A binder for this site on a bacterial Uma2 family endonuclease has to cover an exposed patch of aromatic and aliphatic side chains while accommodating the acidic and basic residues around it.

The target sequence is: MEIKKSSLASQKSKRNYTYRDYLDLPDDRNRYEILEGELIMGPAPITIHQRISRKIEIQLAYFVEKHNLGEIFDAPFDVIFGETNVIQPDLLFISNENKKILTEKNIQGAPDLIIEILSPATAYYDLIEKKEIYEKFGVQEYWIVDPKRQWIEIYTLTDRKYQLFQRQEIKGKIHSKILAGFELSLENIFK

The starting design, a 64-residue minibinder, is: MTFLEYVKKHWKGVKTVEQAKELLRELKRRFPGEEDFESHLKDVHFMLHFILGDEYTEEDFLKA

The two are predicted to dock like this:
């Protein structure tokens, strides 16, 4: 009959999650990611995060489509950097030259540009761990957006290392290194 | 244990400026010769400022 299996089930928590394990995660409205084999769960984004994400996306998508540069995607959408790194960036851009990473179901490889919008629950991951991962896998341009301070920092790869390309706050304007000619007014984003 | 592993283990426990300064002191004590130490310390400063807001200042970072 039934044995004392409950303690074994509670001990099945893994420390080396893979994409295979990711596919079996519950549909419980939480956002799940795998960072270097560790399962990370974040809450749903709040209103200011959603507003900022949409305002940035509209400007990026318009520019990218107008100039036929590639495609913009937003979360939830899986980017598989490897079996132990499955991430859902807030916004991402895939250039026409890099389109081979876009599959029917997900993205398999490094997008050209990733944007993460900070929240208190995710600050360590966006500022530290994901920055290390994106650098390692060759994401060419990484934006970190601070909704509270109304800052945007942009890092770009030089010799396989991120360098601060630009930091603007409140009423500044930012430019993308890889999307030449793109300009974004922070005042319009953070309102 | 590395700089980044230490931060990962302890960042969620930081709720006050005093705790932020203690984290900074421990990082400086434990890992001063590690590769990219100064760059990582600046990343932690940004994270602490984001988590704690205006209570946590540049002076707190410098004096820790």
């Amino acid at each position: 009959m039934e044995i004392k299996k409950s303690s074994l089930a509670s001990q099945k928590s893994k420390r080396n999650y893979t994409y295979r394990d990711y596919l079996d995660l519950p549909d419980d409205r939480n956002r799940y990611e795998i960072l270097e084999g560790e399962l990370i769960m974040g809450p749903a984004p709040i209103t200011i995060h959603q507003r900022i994400s949409r305002k940035i996306e509209i400007q990026l998508a318009y520019f990218v489509e107008k100039h036929n540069l590639g495609e913009i995607f937003d979360a939830p959408f899986d980017v598989i950097f490897g079996e132990t790194n499955v991430i859902q960036p807030d916004l991402l851009f895939i250039s026409n030259e890099n389109k081979k990473i876009l599959t029917e179901k997900n993205i398999q490889g490094a997008p050209d540009l990733i944007i993460e919008i900070l929240s208190p629950a995710t600050a360590y991951y966006d500022l530290i761990e994901k920055k290390e991962i994106y650098e390692k896998f060759g994401v060419q341009e990484y934006w970190i957006v601070d909704p509270k301070r109304q800052w945007i920092e942009i890092y770009t790869l030089t010799d396989r290392k991120y360098q601060l390309f630009q930091r603007q706050e409140i009423k500044g304007k930012i430019h993308s290194k890889i999307l030449a000619g793109f300009e974004l007014s922070l005042e319009n984003i953070f309102k | 244990m590395t700089f980044l592993e230490y931060v990962k283990k302890h960042w969620k426990g930081v709720k006050t400026v005093e705790q932020a300064k203690e984290l900074l002191r421990e990082l400086k004590r434990r890992f001063p010769g590690e590769e990219d130490f100064e760059s990582h310390l600046k990343d932690v400063h940004f994270m602490l400022h984001f988590i704690l807001g205006d209570e946590y200042t540049e002076e707190d970072f410098l004096k820790a």

All structures, and all verdicts on whether a change helps, harms or maintains binding, are computed rather than measured.

Round 1 makes the change H49Q in the binder's third helix, and by the model the design is far more likely to bind. Glutamine, like histidine, lies against target R149 and hydrogen-bonds to it, so the local contacts do not explain the gain. Shifts elsewhere may contribute: binder W11 now reaches target Y125, and binder K12 and K42 form salt bridges with target E38 and E153, although some other contacts lapse. This variant becomes the running best.

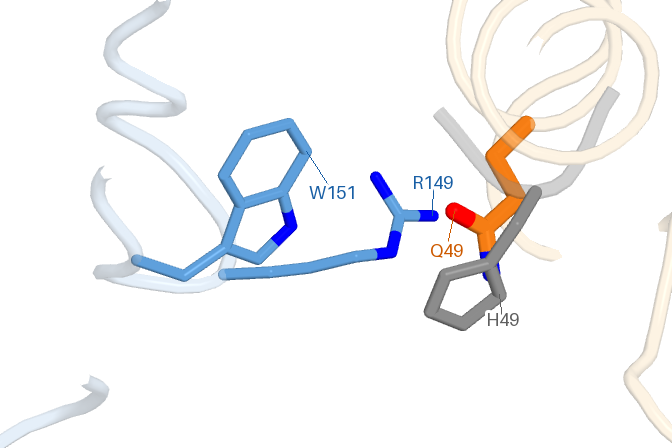
H49Q beside target R149 and W151, with the old side chain in gray, the new one in orange and target residues in blue. These views use one predicted model apiece and draw its polar contacts as dashes; some don't hold up in repeat predictions, and the text doesn't count them.

Round 2 tries K8R+Q49R, which the model finds far less likely to bind. Binder K8 had paired with target E129, whereas R8 loses that bridge and approaches target R15. Binder R49 likewise sits near target R149. Repulsion between positive charges is a plausible cause, though neither change is tested alone, and both are dropped.

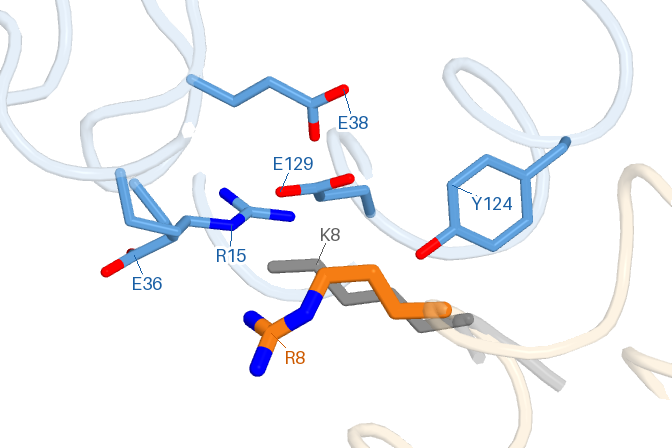
K8R among target R15, E38, Y124 and E129.

With W11Y in round 3, predicted binding becomes less likely. Tryptophan in the binder's first helix spans target Y124 and Y125, while tyrosine meets only Y124. The larger ring probably covers this aromatic surface better, and W11 stays.

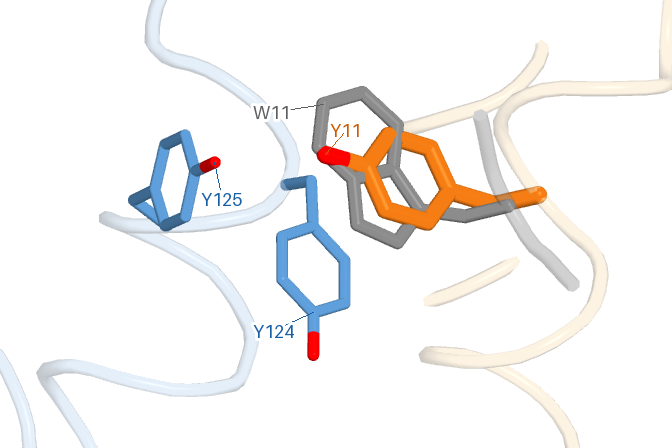
W11Y beside target Y124 and Y125.

Round 4 introduces F46N+F50E, giving a design that is more likely to bind, by the model. Binder N46 retains the phenylalanine's contacts with target L127 and W151. Binder E50 still rests on target S119, P120 and A123, leaves L118, and gains a salt bridge to R149 while lying close to the acidic D146. Binder M47 also regains contact with target A123. Smaller side chains may let the helix settle better, but the credit cannot be divided. Both changes enter the running best.

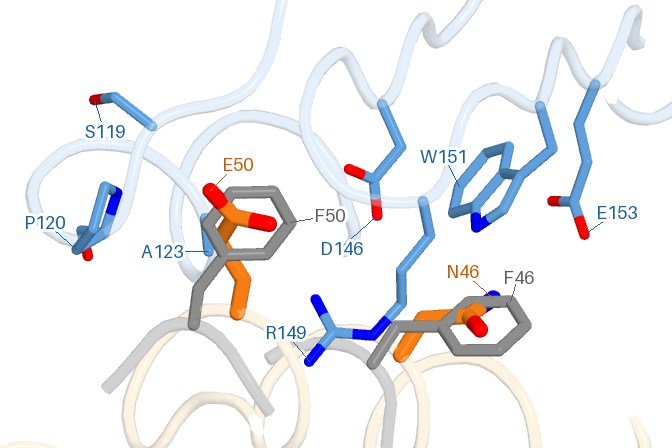
F46N+F50E with target P120, A123, D146, R149 and W151.

In round 5, D36L+E50Y leaves the design far less likely to bind in the model. Leucine removes the salt bridge from binder D36 to target K161. Tyrosine gives up the bridge to target R149 but touches more of the target, hydrogen-bonding to D146 and the K148 backbone. Binder M47 again loses target A123, which hints that a ring at position 50 displaces the helix, though D36L may share the blame. Neither is kept.

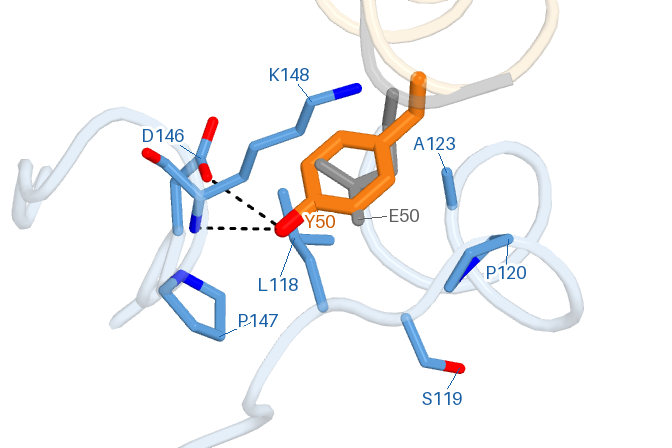
E50Y among target L118, P120, A123, D146 and K148.

Round 6 reverses a charge in the binder's second helix with R30E, and the computed likelihood of binding is about the same. Neither side chain has a lasting contact with the target, which probably explains the tolerance. The running best retains R30.

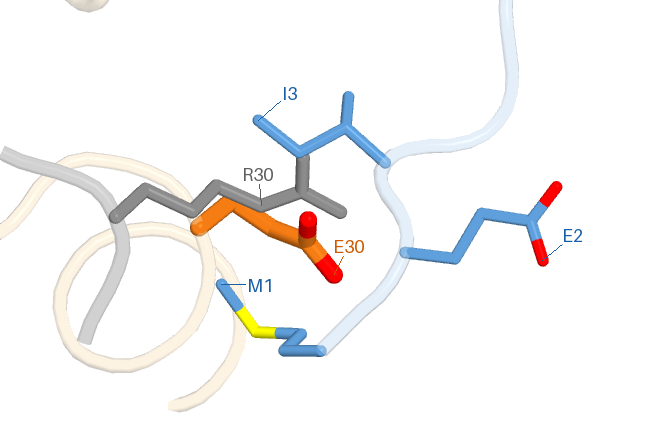
R30E with target M1, E2 and I3.

Q49W, in round 7, yields a design about as likely to bind, by the model. Tryptophan and glutamine both lean on target R149 and share a backbone hydrogen bond with it, suggesting that size matters little here. Q49 remains.

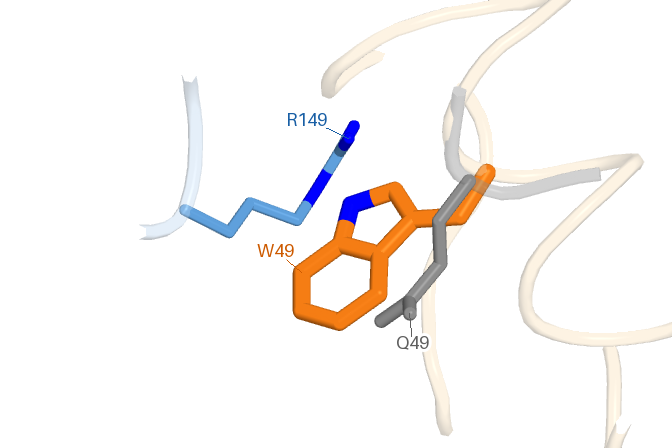
Q49W beside target R149.

Round 8 tests M47I, and the model makes binding far less likely. Methionine lies across target A123 and Y124. Isoleucine keeps Y124 but trades A123 for L127 and I128, and binder E50 loses target P120. Branching next to the backbone may shift the helix off this patch, even though the side chain is still hydrophobic. The change is discarded.

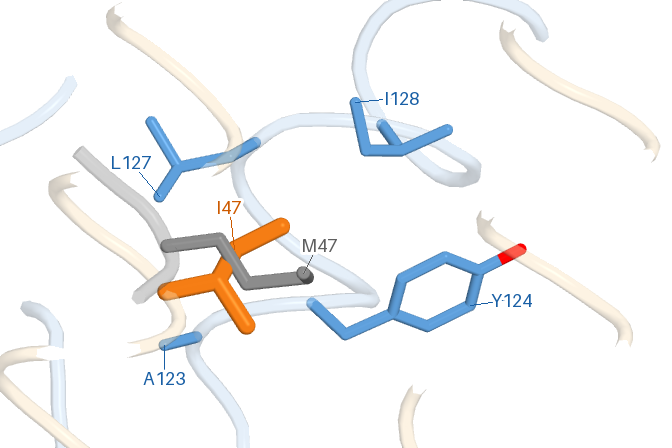
M47I against target A123, Y124, L127 and I128.

After E35R in round 9, the design is predicted to be far less likely to bind. Binder E35, in a loop, had formed a salt bridge with target K161. Arginine could repel that lysine, but the variant cannot be placed reliably on the target, so its contacts are unknown. E35 stays.

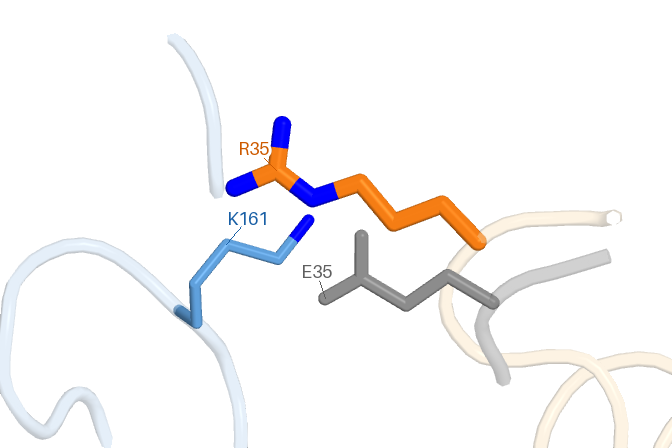
E35R with target K161.

Round 10 applies W11Y to a running best that now includes F46N+F50E, and the result is far less likely to bind, by the model. No dependable arrangement of the complex emerges. Reduced coverage of target Y125, as in round 3, is a possible reason, and the tryptophan is retained.

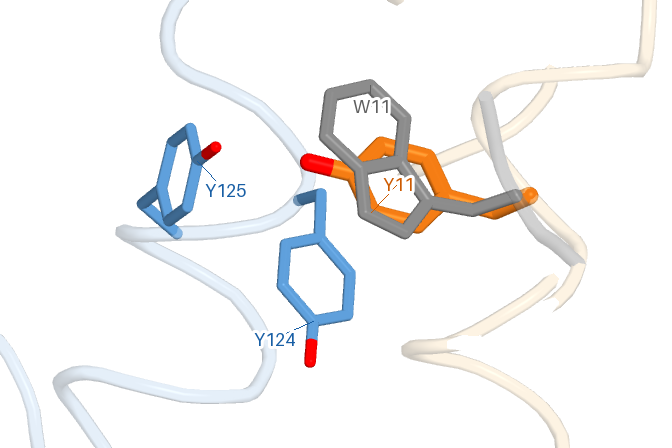
W11Y laid onto the earlier design's pose, beside target Y124 and Y125.

In round 11, K12H leaves the modelled chance of binding essentially unchanged. The lysine's salt bridge to target E38 gives way to a glancing contact between histidine and target Y125, so that bridge appears dispensable. The change is not adopted.

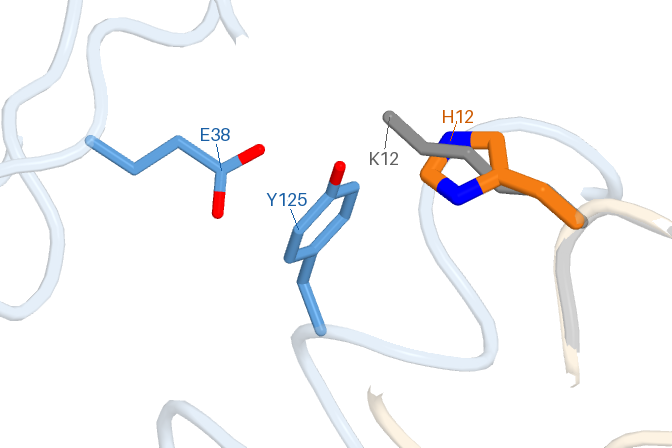
K12H near target E38 and Y125.

Round 12 combines D36Q+S39V, and the model finds binding about equally likely. Binder Q36 only brushes target Y162, and V39 grazes target K131, where serine had no stable contact. Binder positions 35 and 36 both lose their bridges to target K161, suggesting that these are not essential. The running best stands.

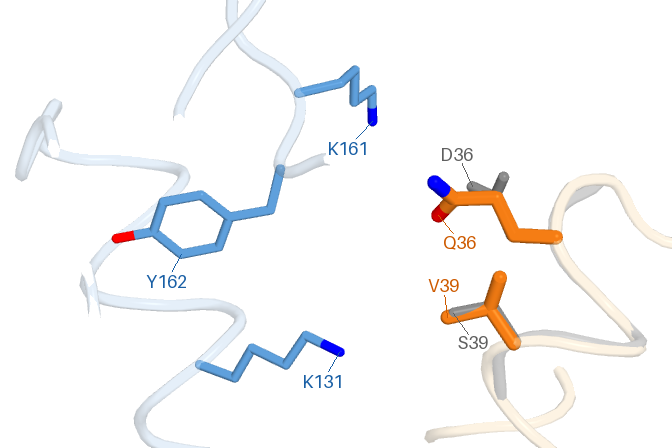
D36Q+S39V near target K131, K161 and Y162.

The round 13 variant, L4I+E35K, is less likely to bind according to the model. Binder position 4 moves from target E132 to I128, and K35 makes no persistent contact where glutamate had paired with target K161. Together with round 9, this suggests that a positive charge at position 35 is unfavorable, although L4I may contribute. Both are set aside.

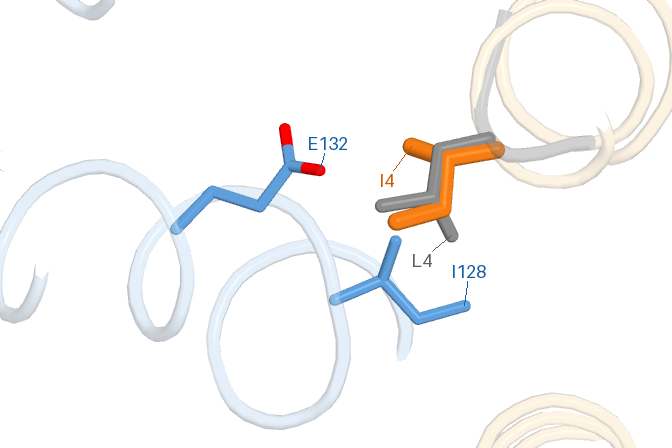
L4I beside target I128 and E132.

Round 14 makes E50V, and the design is more likely to bind, by the model. Valine preserves the contacts with target S119, P120 and A123, shedding both the bridge to R149 and the like-charge approach to D146. A compact, uncharged side chain seems to suit the proline and alanine surface well enough to outweigh the lost bridge. V50 joins the running best.

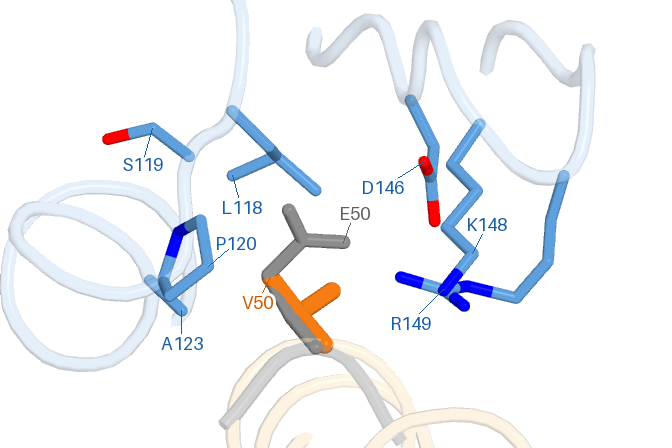
E50V among target S119, P120, A123, D146 and R149.

With N46T in round 15, predicted binding is about as likely as before. Threonine meets target L127 and W151 just as asparagine does, although binder V50 slips away from target S119 and P120. Either small polar residue appears acceptable, and N46 is kept.

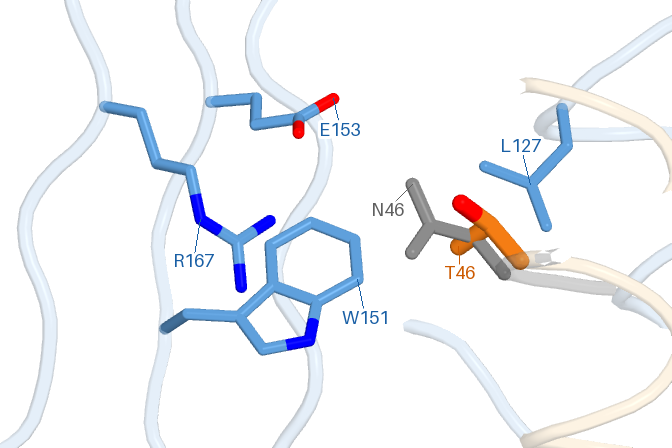
N46T near target L127, W151, E153 and R167.

Round 16 tries E35D+M47Y, and the computed likelihood of binding holds roughly steady. The shorter aspartate no longer reaches target K161, while binder N46 gains a hydrogen bond to target E153. Tyrosine covers target A123 and Y124 as methionine does, which may be why it is tolerated where isoleucine is not. Neither change is carried forward.

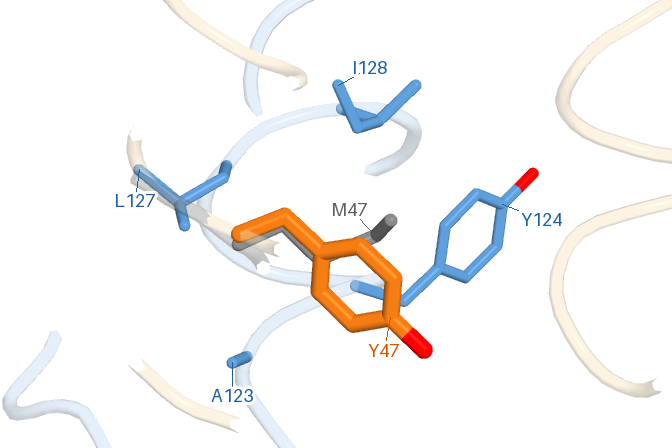
M47Y against target A123, Y124, L127 and I128.

The best design overall comes from round 14 and differs from the start by F46N+H49Q+F50V. By the model it is far more likely to bind than the starting design, and its interface is predicted with confidence.

Its sequence is: MTFLEYVKKHWKGVKTVEQAKELLRELKRRFPGEEDFESHLKDVHNMLQVILGDEYTEEDFLKA

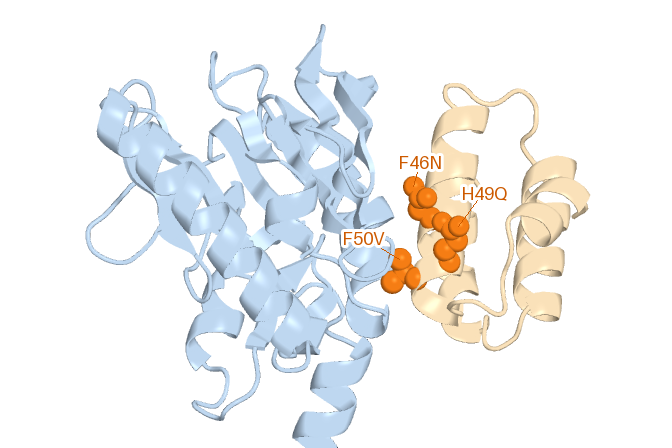
The final complex, with the target in pale blue, the binder in pale orange and the side chains that differ from the start as orange spheres.

The predictions favor a binder whose first and third helices together cover the surface around target Y124. In the first helix, V7 and K8 contact that tyrosine, K8 also pairs with target E129, and position 11 does better with tryptophan, which extends to target Y125, than with tyrosine. In the third, they favor a small polar residue at 46 against target L127 and W151, a side chain such as methionine at 47 that spans target A123 and Y124, glutamine or tryptophan at 49 beside target R149, and a compact nonpolar residue at 50 over target P120. Binder K42 and D43 add salt bridges to target E153 and K131, though neither is varied.

The predictions disfavor isoleucine at binder position 47 and a positive charge at 35, near target K161. On the weaker evidence of paired changes, they also disfavor arginine at 8 or 49 and an aromatic ring at 50. Peripheral salt bridges can often be lost at little predicted cost, so avoiding like charges and fitting the central patch appear to matter more than adding contacts.